# Shaping a minibinder against YbeY

A protein surface that mixes charged side chains with aromatic rings and prolines poses a particular chemical problem. A binder must cover the nonpolar patches closely while leaving each polar group access to water or to a hydrogen-bonding partner. The target here, the rRNA maturation RNase YbeY from Candidatus Liptonbacteria, presented such a mixture across helices, strands and loops. All structures and binding effects described here were predicted by a model, and experiments might show something different.

The target sequence: MRRKNFQLEKKLRKVSENILKTVDLRKTVRKKADIFLLPHKEMLRLKKKFLPSEKGPPNVLAFPEPKHWPQPEKRGIKLGEIYLNLDLAKGDIRELSRLLIHGVLHLLGYHHKKKSDRMKMEKLEKNVIRKLGY

The starting 79-residue minibinder: DDDDDDEVLRALQALYREFRREAKKSGSSGPPLSPLDFAYFLEDVAKEAKNKNKPELSKLYKKLQKKMAEIFEKRPVYE

Here is the predicted structure of the unmutated complex.
Amino acid sequence: MRRKNFQLEKKLRKVSENILKTVDLRKTVRKKADIFLLPHKEMLRLKKKFLPSEKGPPNVLAFPEPKHWPQPEKRGIKLGEIYLNLDLAKGDIRELSRLLIHGVLHLLGYHHKKKSDRMKMEKLEKNVIRKLGY
Amino acid sequence: DDDDDDEVLRALQALYREFRREAKKSGSSGPPLSPLDFAYFLEDVAKEAKNKNKPELSKLYKKLQKKMAEIFEKRPVYE
Repeated sequence: MRRKNFQLEKKLRKVSENILKTVDLRKTVRKKADIFLLPHKEMLRLKKKFLPSEKGPPNVLAFPEPKHWPQPEKRGIKLGEIYLNLDLAKGDIRELSRLLIHGVLHLLGYHHKKKSDRMKMEKLEKNVIRKLGY
Repeated sequence: DDDDDDEVLRALQALYREFRREAKKSGSSGPPLSPLDFAYFLEDVAKEAKNKNKPELSKLYKKLQKKMAEIFEKRPVYE
């Protein structure tokens, strides 16, 4: 089980690289995100702490890197962390990849609080899912 | 004051880099360490310093914990 989770996280890191290549066309610096698979219990703990007013089970949580937090390597920019609910996705790489697209778009500054922002983000998300085959 | 905050921030950053480096050296094929893992590490070393009757070191680690918590609690999160 733990070795299987490590391999899934490794595959999803590669998926995030493909997402970034597809979406971040004007990049001058290589970007990356750290990706973690958590059980439902831990995802709930994070959601209760950071999004207590939001209802429903958390499928994905994206945390942008703070300005003052050290970059792990000198090459490129770490955008932040993305936590995926392994249990709700049932370990399915396709579902986890769709959630990862959503999280990466948030880290790149796309949001869905306003209607116009939601429509733009949803259109881009669908295009990326189609292009990458998830 | 501002100078003390900058010094605490620099110390926190340096310790985090060392934490990542040491973890990579001993478990190079393992998963990446999150800032949450580092928060647990700071808690553990503060307890150890207190248990070893090193109150100045324990106080320093608790100061680092507080600074890290401030950074984390101000971080936006998206769903």

Each round edited the best design so far, called the template, and was compared with it. Edits were carried forward only when the design ranked higher. The starting design could not be placed on the target with confidence.

## The binder's third helix and tail

In round 1, P35A/I71Y/R75F ranked lower. It put alanine in the binder's second helix and aromatic rings in and just beyond the third. Neither design had a reliable placement, so contacts could not explain the decline.

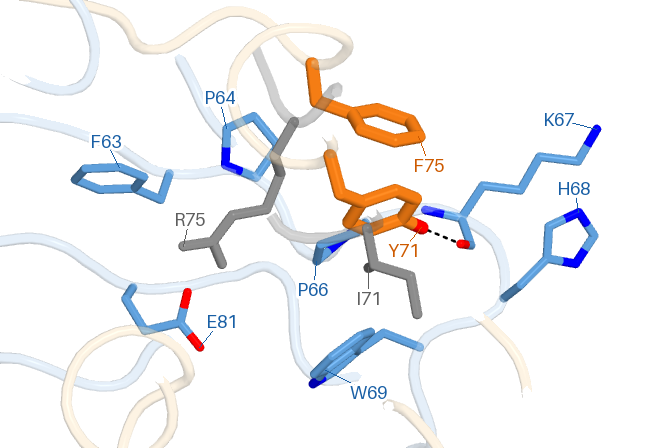
R75F and I71Y near target Phe63, Pro66 and Trp69, with old side chains gray, new ones orange and target residues blue. The close-ups each come from a single predicted structure, whose polar contacts are dashed; some don't hold up in repeat predictions, and the text doesn't count them.

Round 2, F72Y/R75K/Y78L, also ranked below the starting design. It added a hydroxyl in the third helix, exchanged one positive residue for another and removed a ring from the tail. The binding mode remained uncertain, leaving no structural explanation.

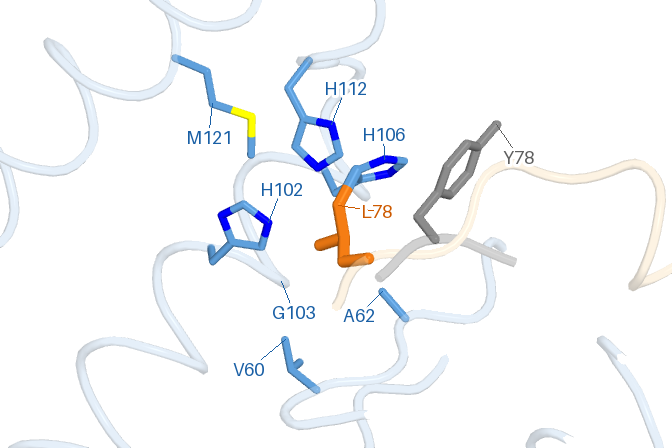
Y78L with target Ala62, His102, His106 and His112.

E79Q, in round 3, left the ranking about the same. Neutralizing the binder's terminal side chain produced no dependable pose, and the starting design remained the template.

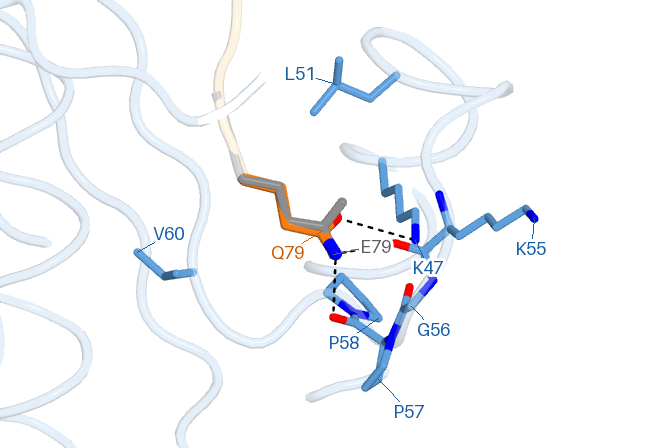
E79Q with target Lys47, Lys55 and Pro57.

## The first two helices and the target's Trp69 loop

Round 4 introduced Q13K/R20F/F72M, which ranked higher and became the template. A credible pose now emerged. On the binder's first helix, Lys13 hydrogen-bonded to the backbone of target His68 and lay against Trp69 and Pro70, while binder Phe20 rested on target Pro72 and Glu73. From the third helix, Met72 reached target Phe50.

These pairings made chemical sense: lysine offers a hydrocarbon stem with a hydrogen-bond donor at its tip, aromatic rings stack well on proline, and methionine can mould itself to a ring. Their separate contributions were not resolved.

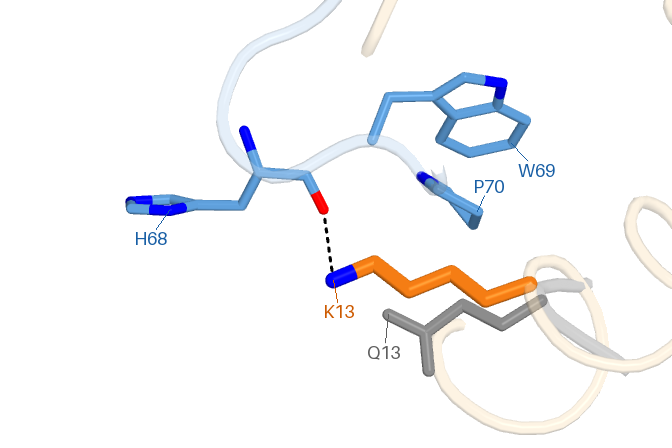
Q13K with target His68, Trp69 and Pro70, the old binder laid onto the new pose.

With P35L/Y40F, round 5 ranked higher and supplied the next template. In the second helix, Pro35 had contacted only target Glu81. Leu35 added target Pro66 and Trp69 and hydrogen-bonded to Glu81 through its backbone, which in leucine carries the amide hydrogen that proline lacks. Binder Tyr40 had contacted target Met1 and hydrogen-bonded to Arg45, whereas Phe40 only grazed Arg45. The contacts suggested that position 35 drove the gain, although neither edit was tested alone.

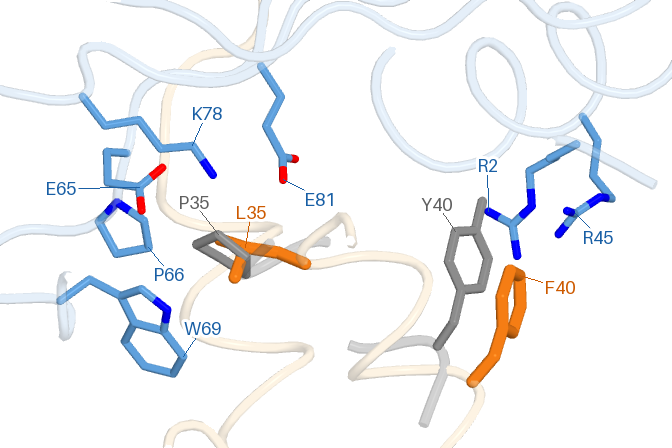
P35L and Y40F with target Arg45, Pro66, Trp69 and Glu81.

Y16R/F20M ranked lower in round 6. Binder Tyr16 had spanned target Trp69, Pro70 and Pro72, but arginine missed Pro72. Binder Met20 touched target Pro70 in place of Pro72 and Glu73. Removing both rings from the first helix thus uncovered part of the proline-rich loop, a plausible cost that new contacts elsewhere did not appear to offset.

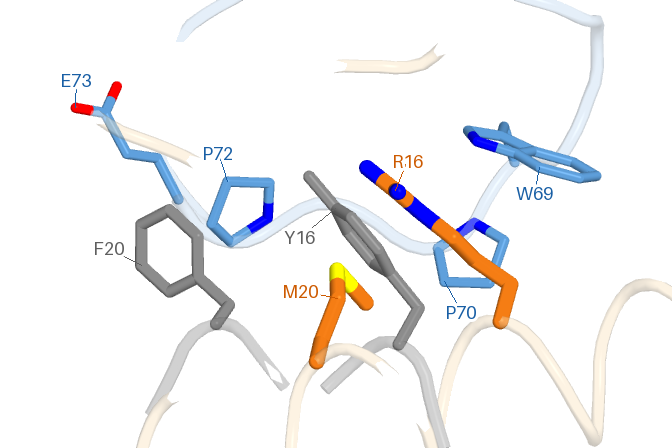
Y16R and F20M with target Trp69, Pro70, Pro72 and Glu73.

## The target's aromatic patches and histidines

Round 7 tested L36I/E79Q, and the ranking held roughly level. In the second helix, Ile36 kept leucine's contact with target Leu46 and added Met1 and Tyr83. At the binder's terminus, Glu79 had formed a salt bridge with target Lys47 and used its backbone to hydrogen-bond to His102, His106 and His112. Gln79 made only glancing contacts. A gain and a loss may have cancelled, or both may have mattered little.

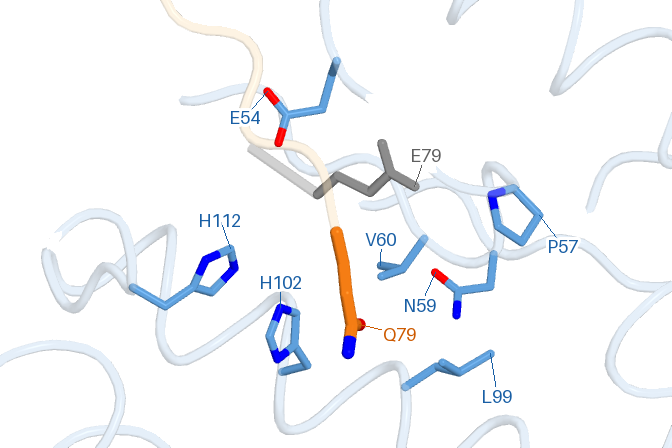
E79Q with target Pro57, Val60, His102 and His112.

E73I/P76V/Y78Q, in round 8, likewise ranked about the same. Binder Ile73 settled against target Phe50 and Val76 against Leu51 and Phe63, where the old residues had only brushed the surface. Binder Tyr78 had made a backbone-to-backbone hydrogen bond with target Ala62 and contacted Pro64, His106 and His111. Gln78 instead lay by target Lys47, Glu54, Pro58 and Leu61, bonding to the backbone of Lys55 and Gly56. The tail apparently traded one set of interactions for a comparable one.

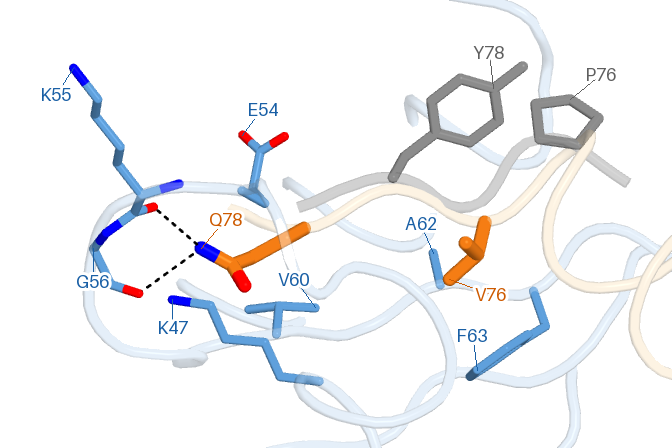
Y78Q and P76V with target Lys47, Glu54, Lys55, Ala62 and Phe63.

Round 9 made the single edit Y16I and ranked lower. Isoleucine retained target Trp69 but lost Pro70 and Pro72, and binder Phe20 lost its contact with target Glu73. Hydrophobicity alone was evidently insufficient at binder position 16. Together with the arginine variant, this suggested that tyrosine's broad, flat ring fitted the loop best of the three.

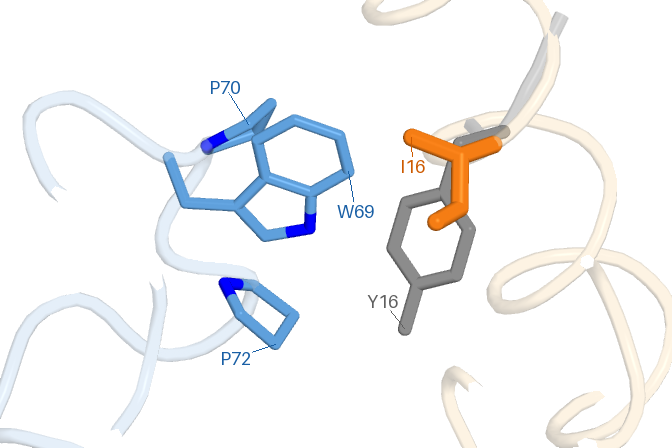
Y16I with target Trp69, Pro70 and Pro72.

Tested alone in round 10, L36I made no clear difference to the ranking. Isoleucine extended the contact with target Leu46 to Phe50, Phe63 and Tyr83, but binder Tyr16 lost target Pro72 and the terminal backbone lost its bond to target His102. Wider local contact brought no net predicted benefit, and the round 5 template stood.

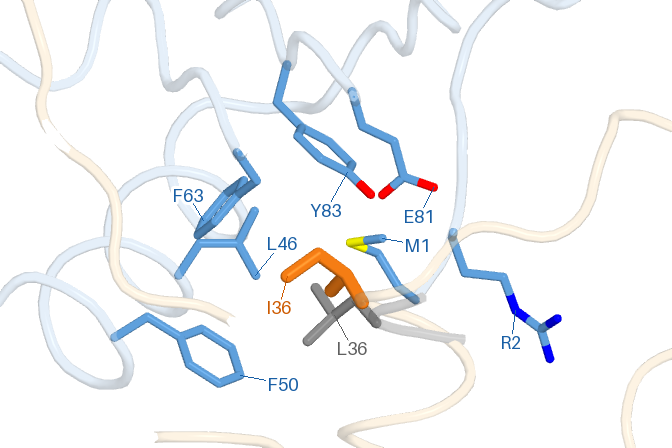
L36I with target Leu46, Phe50, Phe63 and Tyr83.

## The first helix and the binder's loops

In round 11, L12Q/F20L ranked far lower. Binder Leu12 had lain against target Trp69, and Phe20 against target Pro72 and Glu73. With a polar amide at the first position and no ring at the second, the binder could no longer be placed reliably. Weakening both ends of this helix's nonpolar face was a likely cause, though neither edit could be singled out.

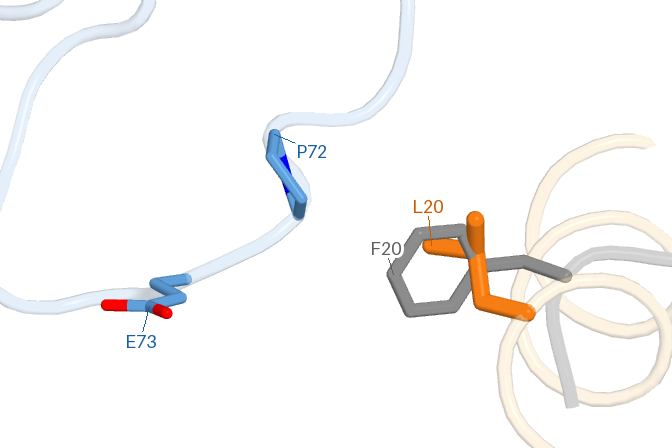
F20L with target Pro72 and Glu73.

K13P/R75L ranked lower in round 12. Binder Pro13 still touched target Trp69 and Pro70 but could not reproduce lysine's hydrogen bond to the His68 backbone, and proline also tends to distort a helix. Binder Tyr16 lost both target prolines. In the tail, Leu75 contacted target Pro66, whereas arginine had covered Phe63 and Pro64. Either change could have contributed.

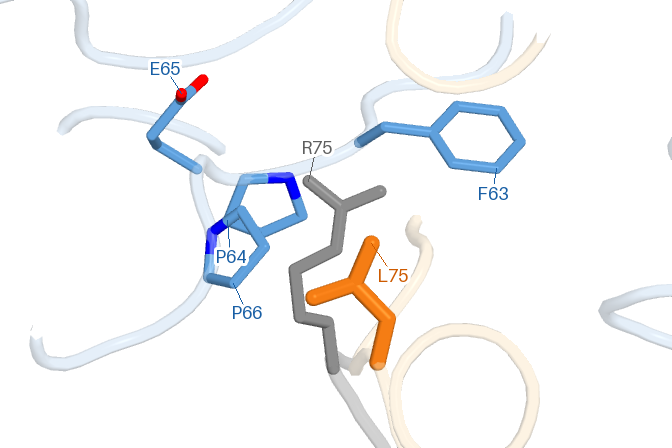
R75L with target Phe63, Pro64 and Pro66.

Round 13, S34V/E73Q/R75K, ranked below the template. In the loop before the second helix, Ser34 had touched target Phe36 and hydrogen-bonded to Tyr83. Valine kept Phe36 and reached Glu81 but had no hydroxyl for that bond. Binder Gln73 gained contact with target Phe50, while Lys75 gave up Phe63 and Pro64 and merely skimmed Leu51 and His106. The pose also shifted, making the cause hard to localize.

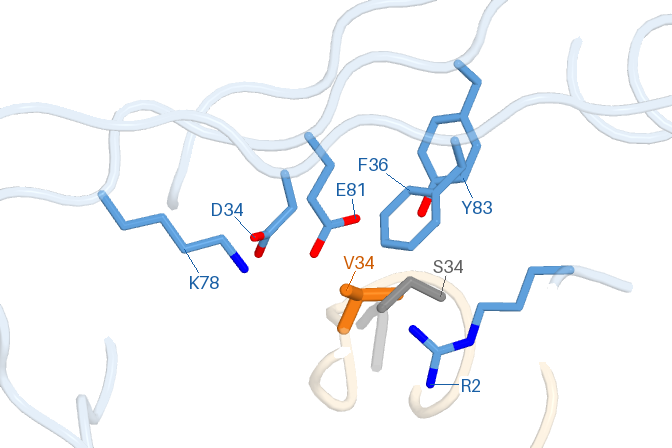
S34V with target Phe36, Glu81 and Tyr83.

The ranking was also lower for S34I/Y78W in round 14. Binder Ile34 kept target Phe36 but, like valine, lost the bond to Tyr83. Binder Trp78 preserved the backbone bond to target Ala62 and the contacts with His106 and His111, exchanging Pro64 for Lys113. The shared loss in rounds 13 and 14 suggested a role for the serine hydroxyl, although both included other edits.

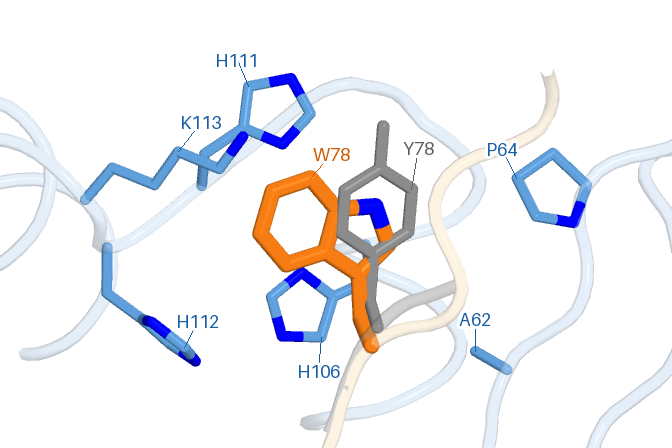
Y78W with target Ala62, Pro64, His106, His111 and Lys113.

R17L/K74E/E79Q ranked higher in round 15 and replaced the template. On the first helix, Leu17 covered target Pro70 and Pro72, where arginine had reached only Pro70. Binder position 74 had no persistent target contact before or after. Binder Gln79 turned the salt bridge with target Lys47 into a hydrogen bond, touched Glu54, bonded to the backbone of Lys55 and Pro57, and kept the backbone bonds to the histidines.

Better cover of the prolines was a plausible benefit, as was less positive charge facing a lysine-rich target. E79Q had accompanied no gain in rounds 3 and 7, so its share was uncertain.

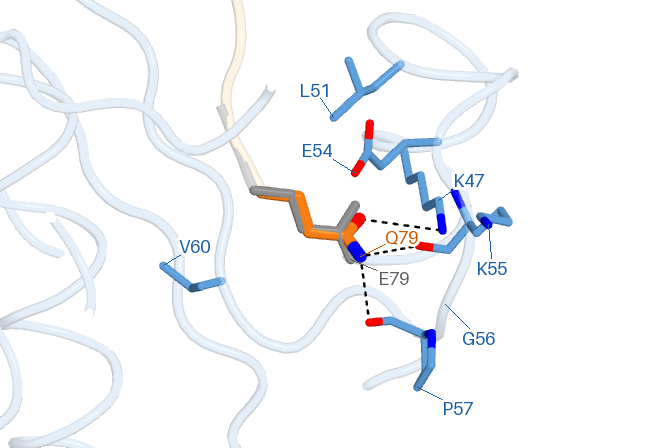
E79Q with target Lys47, Glu54, Lys55 and Pro57.

## Around the start of the second helix

L36M, in round 16, ranked about level and was not kept. In this template, Leu36 contacted target Leu46, Phe50 and Tyr83, of which methionine retained only Phe50. Binder Asp37 gained a salt bridge with target Arg2 and binder Val77 reached target Leu51, perhaps compensating for this and other losses.

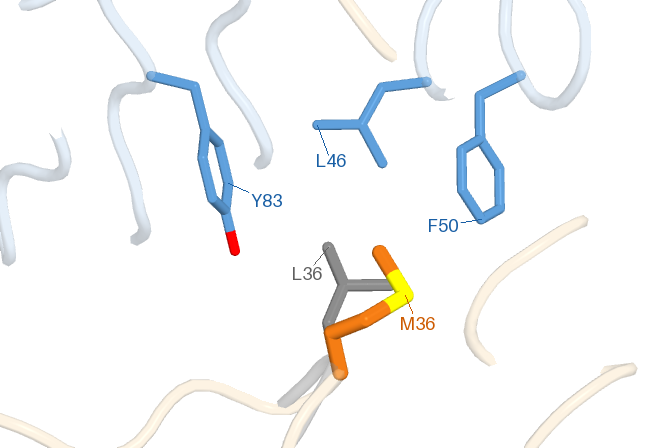
L36M with target Leu46, Phe50 and Tyr83.

Round 17 introduced L33V, which ranked higher and was carried forward. Leucine in this binder loop had only brushed target Asp34 and Phe36. Valine did the same, with equally faint contact to Lys78 and Glu81. The gain belonged to this edit, but the contacts did not explain it.

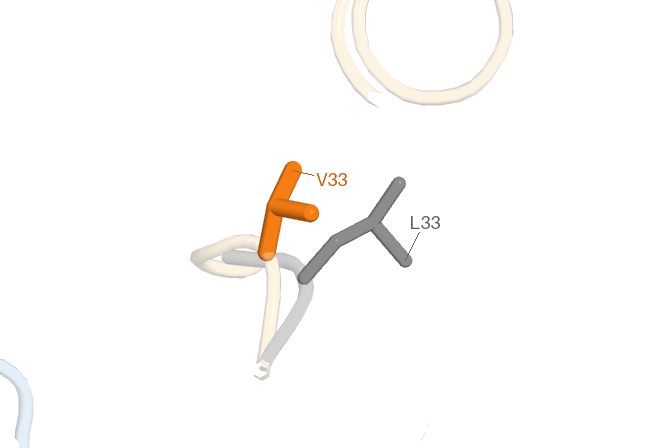
L33V, with no target residue close enough to be drawn.

In round 18, L36I/A69V ranked higher and was adopted. Binder Leu36 had touched target Leu46 and Tyr83, and isoleucine added Met1, Phe50 and Phe63. In the third helix, Ala69 had made no lasting contact, while Val69 lightly met target Lys49 and Phe50. Binder Met72 also gained target Phe63, and binder Phe40 gained Leu46. The branched side chains may have filled this nonpolar region together. Since L36I alone had been neutral on an earlier template, it could not simply be credited with the gain.

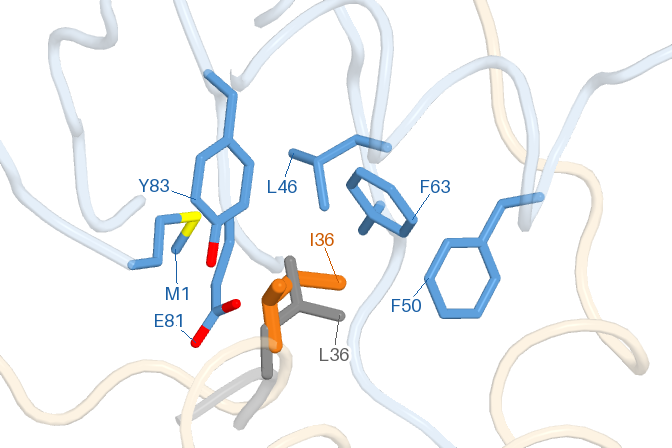
L36I with target Met1, Leu46, Phe50, Phe63 and Tyr83.

## The assembled interface

The round 18 design was the best overall, ranking far above the start with a confidently predicted interface.

Its sequence: DDDDDDEVLRALKALYLEFFREAKKSGSSGPPVSLIDFAFFLEDVAKEAKNKNKPELSKLYKKLQKKMVEIMEERPVYQ

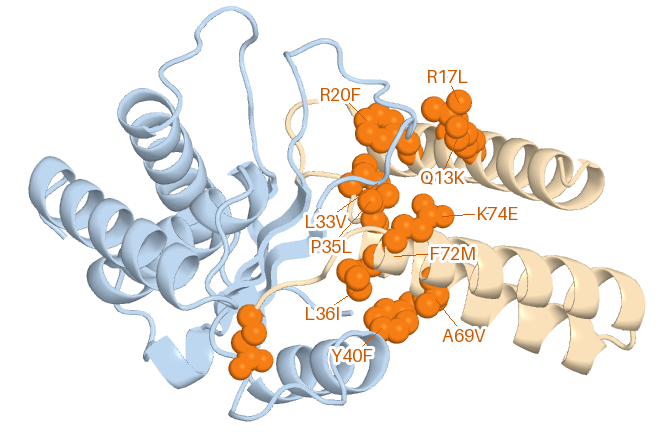
The whole final complex, with the target pale blue, the binder pale orange and side chains that differ from the start as orange spheres.

The predictions favored broad nonpolar cover of the target loop bearing Trp69, Pro70 and Pro72. The binder's first helix supplied it through Leu12, Leu17 and the rings of Tyr16 and Phe20, with Lys13 bonding to the target backbone. Binder Leu35 covered target Pro66 and Trp69 while offering a backbone hydrogen bond to Glu81. Target Leu46, Phe50, Phe63 and Tyr83 suited hydrophobic partners, chiefly binder Ile36 and Met72, supported by Phe40. Position 36 also tolerated leucine and methionine.

Around these patches, the favored design kept a small hydroxyl at binder position 34 for target Tyr83, valine at 33, and arginine at 75 alongside target Pro64 and Lys67. Its tail ended in Tyr78, bonded to the target's Ala62 backbone, and Gln79, whose backbone met target His102 and His112. That tail could be rearranged at little predicted cost.

The predictions disfavored replacing the ring at binder position 16. On the weaker evidence of combined edits, they also argued against losing the ring at 20, making 12 polar, placing proline at 13, putting a nonpolar residue at 34 or giving up arginine at 75.